Minibinder variants against a globin from Alphaproteobacteria

Target globin: MDVATATGDHARKITAKSYRLYKELGEEEGIRKLVETFYDIIEQDPDAAELHLLHMRGQGVAHSRREQFNYLSGFFGGPSRYVLQHGHSRLTEIHEHIHIGPKMRDLWLSCMEKAMAQVGIEGALKDEVMLHFERAAETSRNQDTDE

Starting minibinder: MTEREREIEERARLIDNAEALDSDLYRRYSAKLREYARTGVLPPELRKLRRVFARTFLGEDEEEALEELR

Computed backbone of the complex, before any changes:
């Protein structure tokens, strides 16, 4: 009888840093397409207007496209581009200068889910990736309200 | 790729992978990780962590590889 008693029912979840996810998402090209599609949605979708404004109050969407690509490369187990540039990849420190409440967290997740659909990330892969994005977005939330 | 470039990328990979640790494990290593990021000199306390991460990068099960740290 094989029993997984040493680890229970695998309560510790897979981190996004598995090289498998980087490959399944299409490596550099796939992640770049996802990020570009994500920011196209932010710039163009009326439902994303508040998230677009948040980026314009910061360093702008062009800057965010580069930074998000660099971050997600390492996030999914590819080259650690963000850490190479900035010395760390701690989400709380990255976002400490921005007020992020539950509405912005959820809007970020909604826009990312739409982007994944547009680039053809579906099914079990989409579900797995969204769990990692949900954890990352909640770690980045630093306000109890968006006001 | 030069040896210096490889060392910088290896440092970046170790720091990036450590972000994925659960909070108790991260807290244990966080001071040494910040020291390593600042100095570029690998503290002895991080050698085991680097070895564990190399195994997961090569495809070993993360939970099995991380067990060595407990």
């Amino acid at each position: 009888m094989d029993v997984a008693t040493a680890t229970g029912d695998h309560a510790r979840k897979i981190t996004a840093k598995s090289y498998r996810l980087y490959k399944e998402l299409g490596e550099e090209e796939g992640i770049r397409k996802l990020v570009e599609t994500f920011y196209d949605i932010i710039e163009q979708d009326p439902d994303a207007a508040e998230l677009h404004l948040l980026h314009m109050r910061g360093q702008g969407v062009a800057h965010s496209r580069r930074e998000q690509f660099n971050y997600l490369s390492g996030f999914f187990g590819g080259p650690s581009r963000y850490v190479l540039q900035h010395g760390h990849s701690r989400l709380t420190e990255i976002h400490e200068h921005i007020h992020i409440g539950p509405k912005m967290r959820d809007l970020w997740l909604s826009c990312m889910e739409k982007a994944m659909a547009q680039v053809g990330i579906e099914g079990a892969l989409k579900d797995e990736v969204m769990l990692h994005f949900e954890r990352a977005a909640e770690t980045s939330r630093n306000q109890d309200t968006d006001e | 790729m030069t040896e210096r470039e490889r060392e910088i990328e290896e440092r970046a990979r170790l720091i990036d992978n450590a972000e994925a640790l659960d909070s108790d494990l991260y807290r244990r290593y966080s001071a040494k990780l910040r020291e390593y990021a600042r100095t570029g000199v690998l503290p002895p306390e991080l050698r085991k962590l680097r070895r564990v991460f190399a195994r997961t990068f090569l495809g070993e099960d993360e939970e099995e590889a991380l067990e060595e740290l407990r």

All structures and binding outcomes here are computed predictions, not measurements.

Variant 1. Substitutions E19F/L25M/E63M: predicted binding is weakened relative to the incumbent, which is the starting design. Hydrophobic side chains replace glutamates in binder helices 1 and 4, and methionine replaces a leucine in helix 2. Neither design has a reliable placement on the globin, so contacts cannot explain the difference.

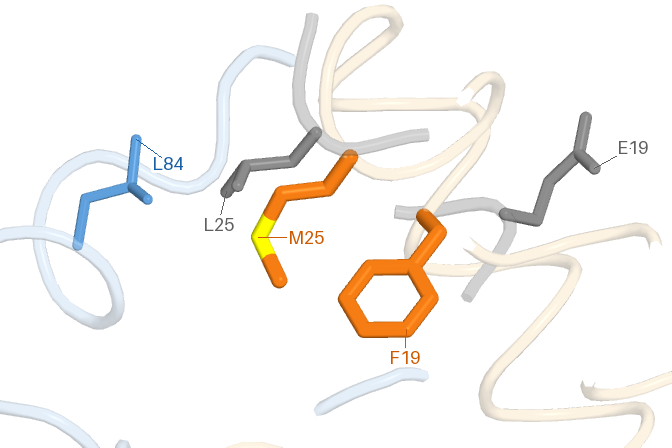
E19F/L25M near target L84, with old side chains in gray, new ones in orange and target residues in blue. Here and below, any dashes link polar atoms that lie close in one sampled model; the text follows the consensus of the predictions, so the two can differ.

Variant 2. Binding to the target after R13M is predicted to be reduced. Helix 1 trades a positive charge for a flexible, nonpolar side chain, but the binder's position remains too uncertain to assign partners to either.

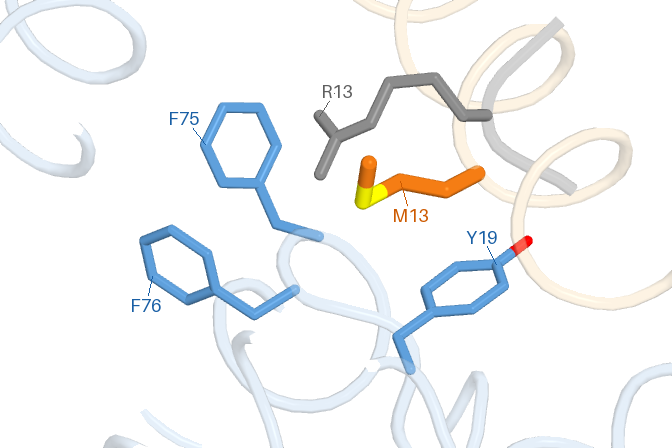
R13M with target Y19, F75 and F76.

Variant 3. On this prediction, E19Y/Y26W would make binding weaker. Adding an aromatic ring to helix 1 and enlarging one in helix 2 does not settle the binder on a site, and the two effects cannot be separated.

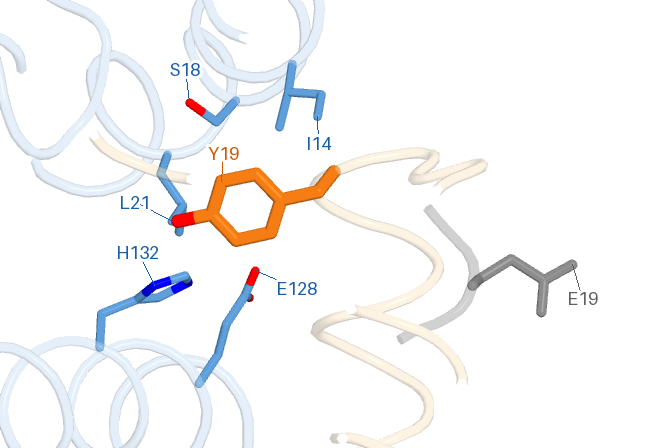
E19Y with target I14, S18, L21, E128 and H132.

Variant 4. The R13D/N17F/E19A variant's affinity is estimated to be lower than the incumbent's. In helix 1, one charge is reversed, an amide becomes an aromatic ring and another charge is removed. Again there is no dependable interface to interpret.

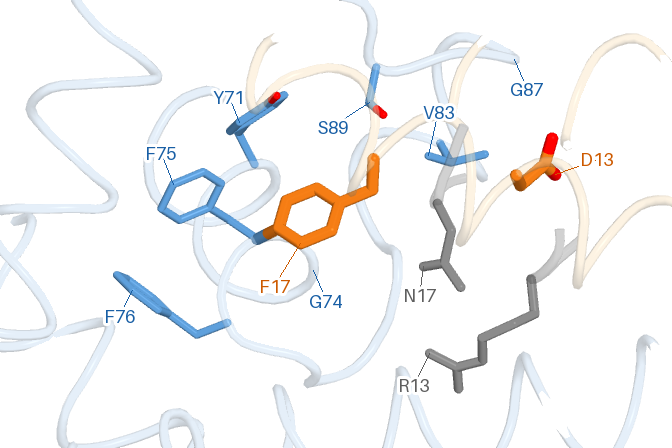
R13D/N17F with target Y71, G74, F75, F76, V83, G87 and S89.

Variant 5. For E62A, the computed call is weakened binding relative to the incumbent. Helix 4 loses a carboxylate, with the binding mode unresolved both before and after.

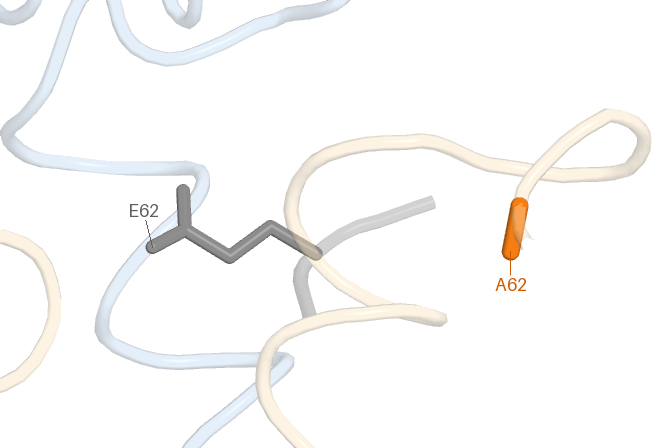
E62A, with no target residue close enough to draw.

Variant 6. Binding after E63Q/L66K/R70V is expected to be reduced. Helix 4 loses an acid and gains a lysine, while the terminal arginine becomes valine. The model still cannot place the binder reliably, and the starting design remains the incumbent.

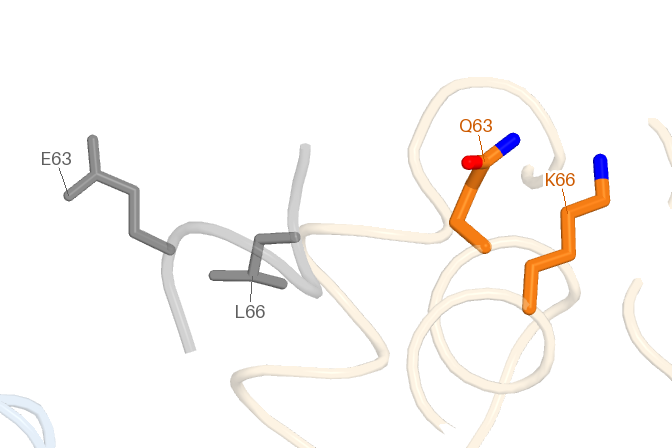
E63Q/L66K, with no target residue within drawing distance.

Variant 7. On this prediction, S23E would make binding much stronger. The binder now adopts a well-defined pose, in which its E23, in helix 2, forms a salt bridge with R90 in a target loop. Serine is short and neutral, whereas glutamate offers a negative charge to the arginine's guanidinium group, a pairing that plausibly anchors the complex. S23E is carried forward.

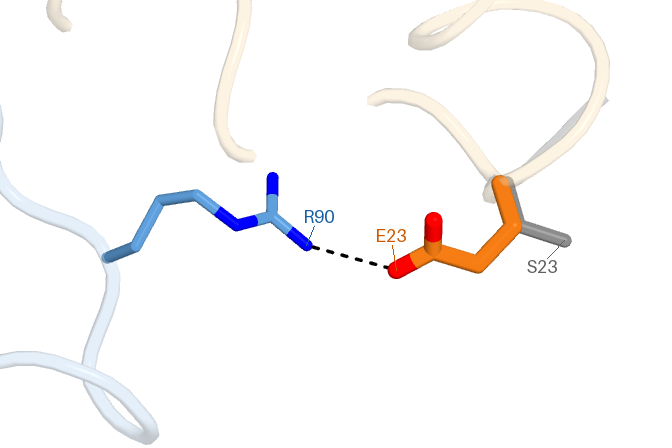
S23E with target R90.

Variant 8. The D22P variant's affinity is estimated to be lower than that of the new incumbent. Neither residue at this binder loop position makes a consistent target contact, but the pose shifts. Binder I8 and R11 come to rest against target L84, and binder N17 against target I14. Meanwhile, binder A12 leaves target V83, and binder R13 loses its hydrogen bonds to the backbone of target G77 and G78. The cost therefore seems indirect, perhaps arising from how proline constrains the loop in this particular sequence.

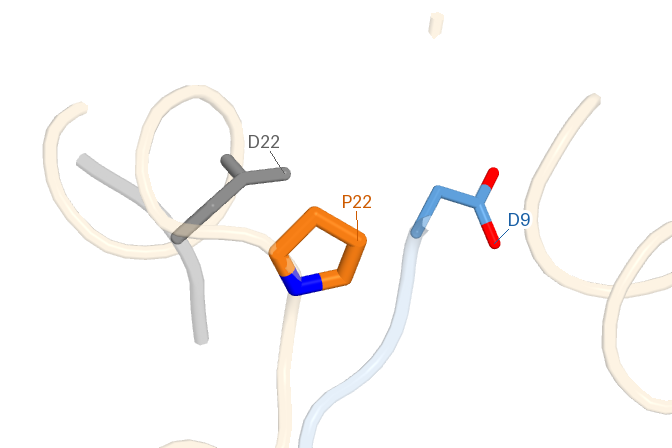
D22P with target D9.

Variant 9. Substitutions R13V/E63H/L66E: predicted binding is greatly weakened relative to the incumbent. The pose becomes uncertain. In the incumbent, binder R13 in helix 1 hydrogen-bonds to the backbone of target G77 and G78, which a valine side chain cannot do. Binder E63 and L66, in helix 4, only graze target R12 and I14, respectively. Losing the arginine is thus a plausible cause, although it is not tested alone here.

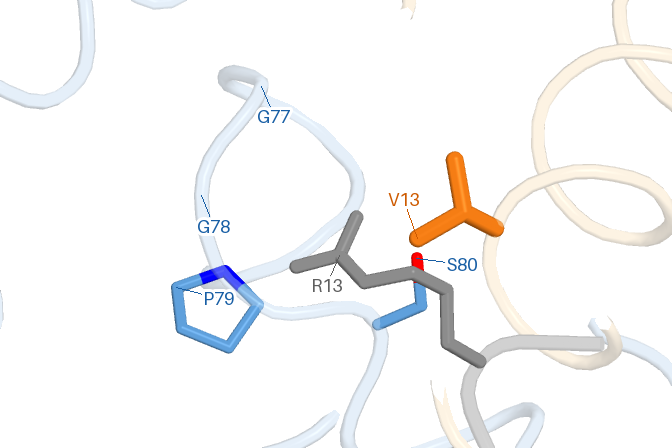
R13V with target G77, G78, P79 and S80.

Variant 10. Binding after N17S/E19N/L66V is predicted to be sharply reduced. Beforehand, binder N17 lies against target K17, binder E19 contacts target S89 and R90 and forms a salt bridge with the latter, and binder L66 brushes target I14. Afterward, no reliable pose remains. Shortening all three side chains and removing the charge may disturb these contacts together, but no single substitution can be blamed.

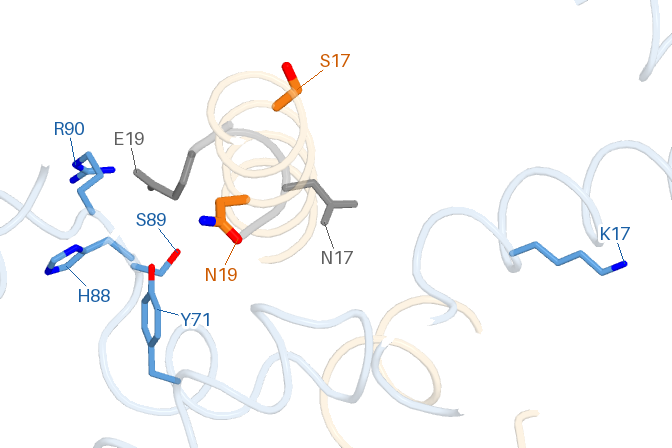
N17S/E19N with target K17, Y71, H88, S89 and R90.

Variant 11. On this prediction, I15T/N17I/D61A would make binding far weaker. The binder again loses its defined placement. In the incumbent, its I15 sits against target V83 and its N17 against target K17, while its loop residue D61 has no lasting partner. Threonine is smaller and more polar than isoleucine and probably suits the valine less well, though the other substitutions may contribute.

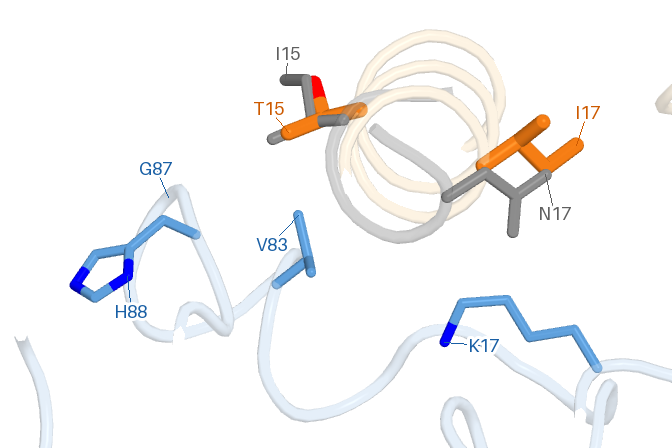
I15T/N17I with target K17, V83, G87 and H88.

Variant 12. The N17M/E19G variant's affinity is estimated to be much higher than the incumbent's. With these helix 1 substitutions the pose shifts, and binder position 17 moves from target K17 to target Y19, whose aromatic ring suits a pliable, nonpolar methionine. Binder position 19 gives up its packing and salt bridge, and instead hydrogen-bonds to target R90 through its backbone, as binder L21 now does too. Binder D16 exchanges a salt bridge with target K17 for contact with target G74 and a backbone hydrogen bond to target S89. Binder F57 leaves target K17 and S18. Glycine may let the main chain approach the target loop more closely, but neither substitution is isolated. Both are carried forward.

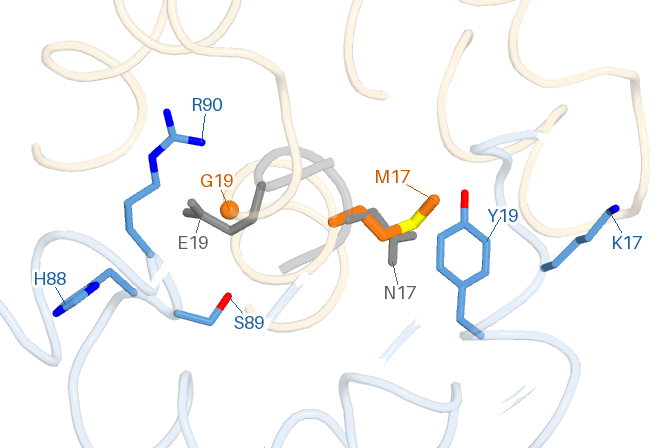
N17M/E19G with target K17, Y19, H88, S89 and R90.

Variant 13. For D16A/M17A/E62L, the computed call is greatly weakened binding relative to the incumbent. Before the change, binder D16 nestles against target G74, S80 and V83 and hydrogen-bonds to target S80 and S89, while binder M17 rests on target Y19. In helix 4, binder E62 contacts target T15 and A16 and hydrogen-bonds to the latter's backbone. The replacements remove both carboxylates and most of the methionine side chain, and the pose is no longer trustworthy. Any of these losses could matter.

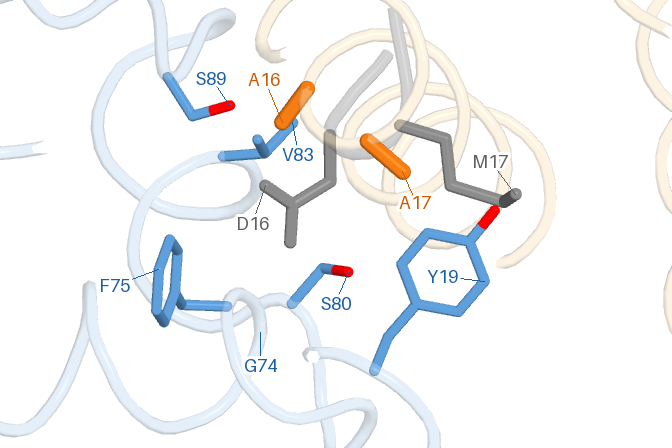
D16A/M17A with target Y19, G74, F75, S80, V83 and S89.

Variant 14. Binding after L58T is expected to be essentially unchanged. Binder L58, in helix 3, only skims target R20, and threonine keeps no regular contact, suggesting a peripheral position. Binder M17 gains a backbone hydrogen bond to target Y19, and binder E63 meets target K13, without a clear benefit. The substitution is not kept.

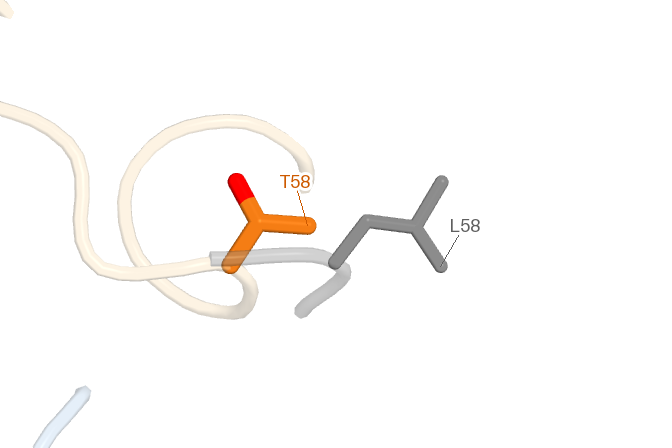
L58T, with no target residue near enough to show.

Variant 15. On this prediction, D16S would make binding much weaker. Serine at this helix 1 position retains only the backbone hydrogen bond to target S89. The side-chain hydrogen bonds to target S80 and S89 disappear, along with the packing against target G74, S80 and V83. This variant isolates position 16 and suggests that polarity alone is not enough: the two target serines appear to need the reach and paired oxygens of aspartate.

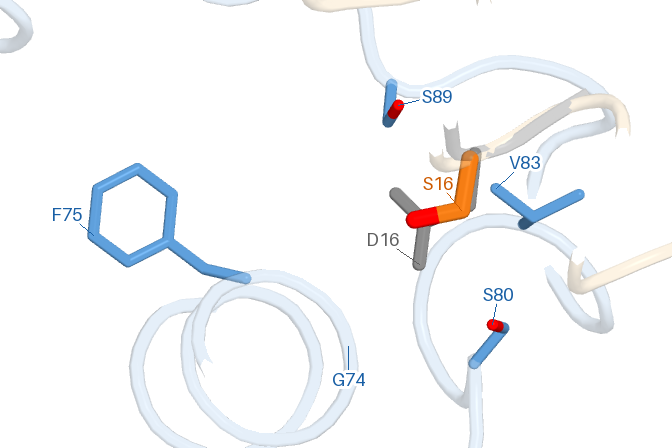
D16S with target G74, F75, S80, V83 and S89.

Variant 16. The D22P/E23D/T56I variant's affinity is estimated to be higher than the incumbent's. In helix 3, binder T56 only brushes target A16 and R20, whereas I56 packs against target Y19. Binder D23 preserves the salt bridge to target R90 with a shorter side chain, and binder position 22 touches that arginine lightly both before and after. The added hydrophobic contact is a plausible source of the gain, but it is not isolated. D22P, unfavorable alone in variant 8, may be tolerated in this setting or simply outweighed. All three substitutions are kept.

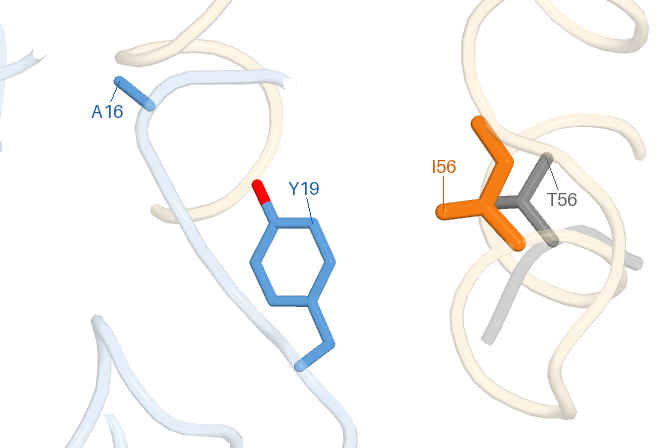
T56I with target A16 and Y19.

The best design overall carries N17M/E19G/D22P/S23D/T56I relative to the start. It has a confidently modelled interface and is predicted to bind far better than the starting design.

Final sequence: MTEREREIEERARLIDMAGALPDDLYRRYSAKLREYARTGVLPPELRKLRRVFARIFLGEDEEEALEELR

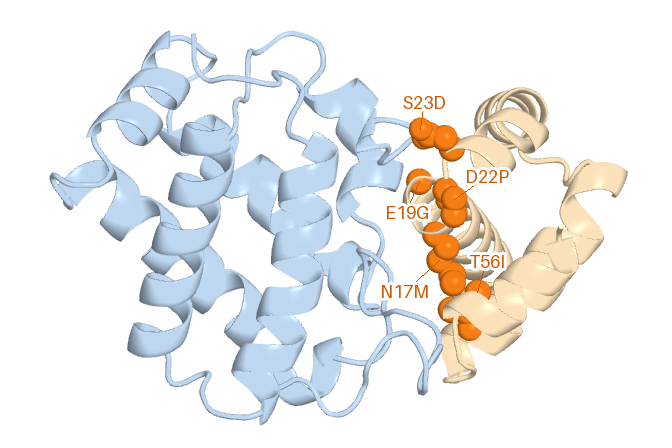
The final complex, with the target in pale blue, the binder in pale orange and side chains that differ from the start as orange spheres.

Against this globin, the predictions favor a binder that engages the loops bearing target S80, S89 and R90. The best-supported features, each tested by a single substitution, are aspartate at binder position 16 to hydrogen-bond with the two serines and an acid at position 23 to pair with the arginine. Either glutamate or aspartate makes that salt bridge. Target R90 also meets the backbone of binder G19 and L21 and the ring of binder Y26, while binder R34 pairs with target E93.

Around these polar contacts, the models favor nonpolar side chains. Binder M17, I56 and F57 gather on target Y19, and binder A12 and I15 cover target V83, with A12 also reaching target L84. Support for these comes from contacts and combined substitutions, so their individual weights are less certain. The predictions argue against shrinking binder D16 or leaving a neutral serine at position 23 and, more tentatively, against making position 15 polar, trimming position 17 to a small residue or replacing binder R13 with a hydrophobic one.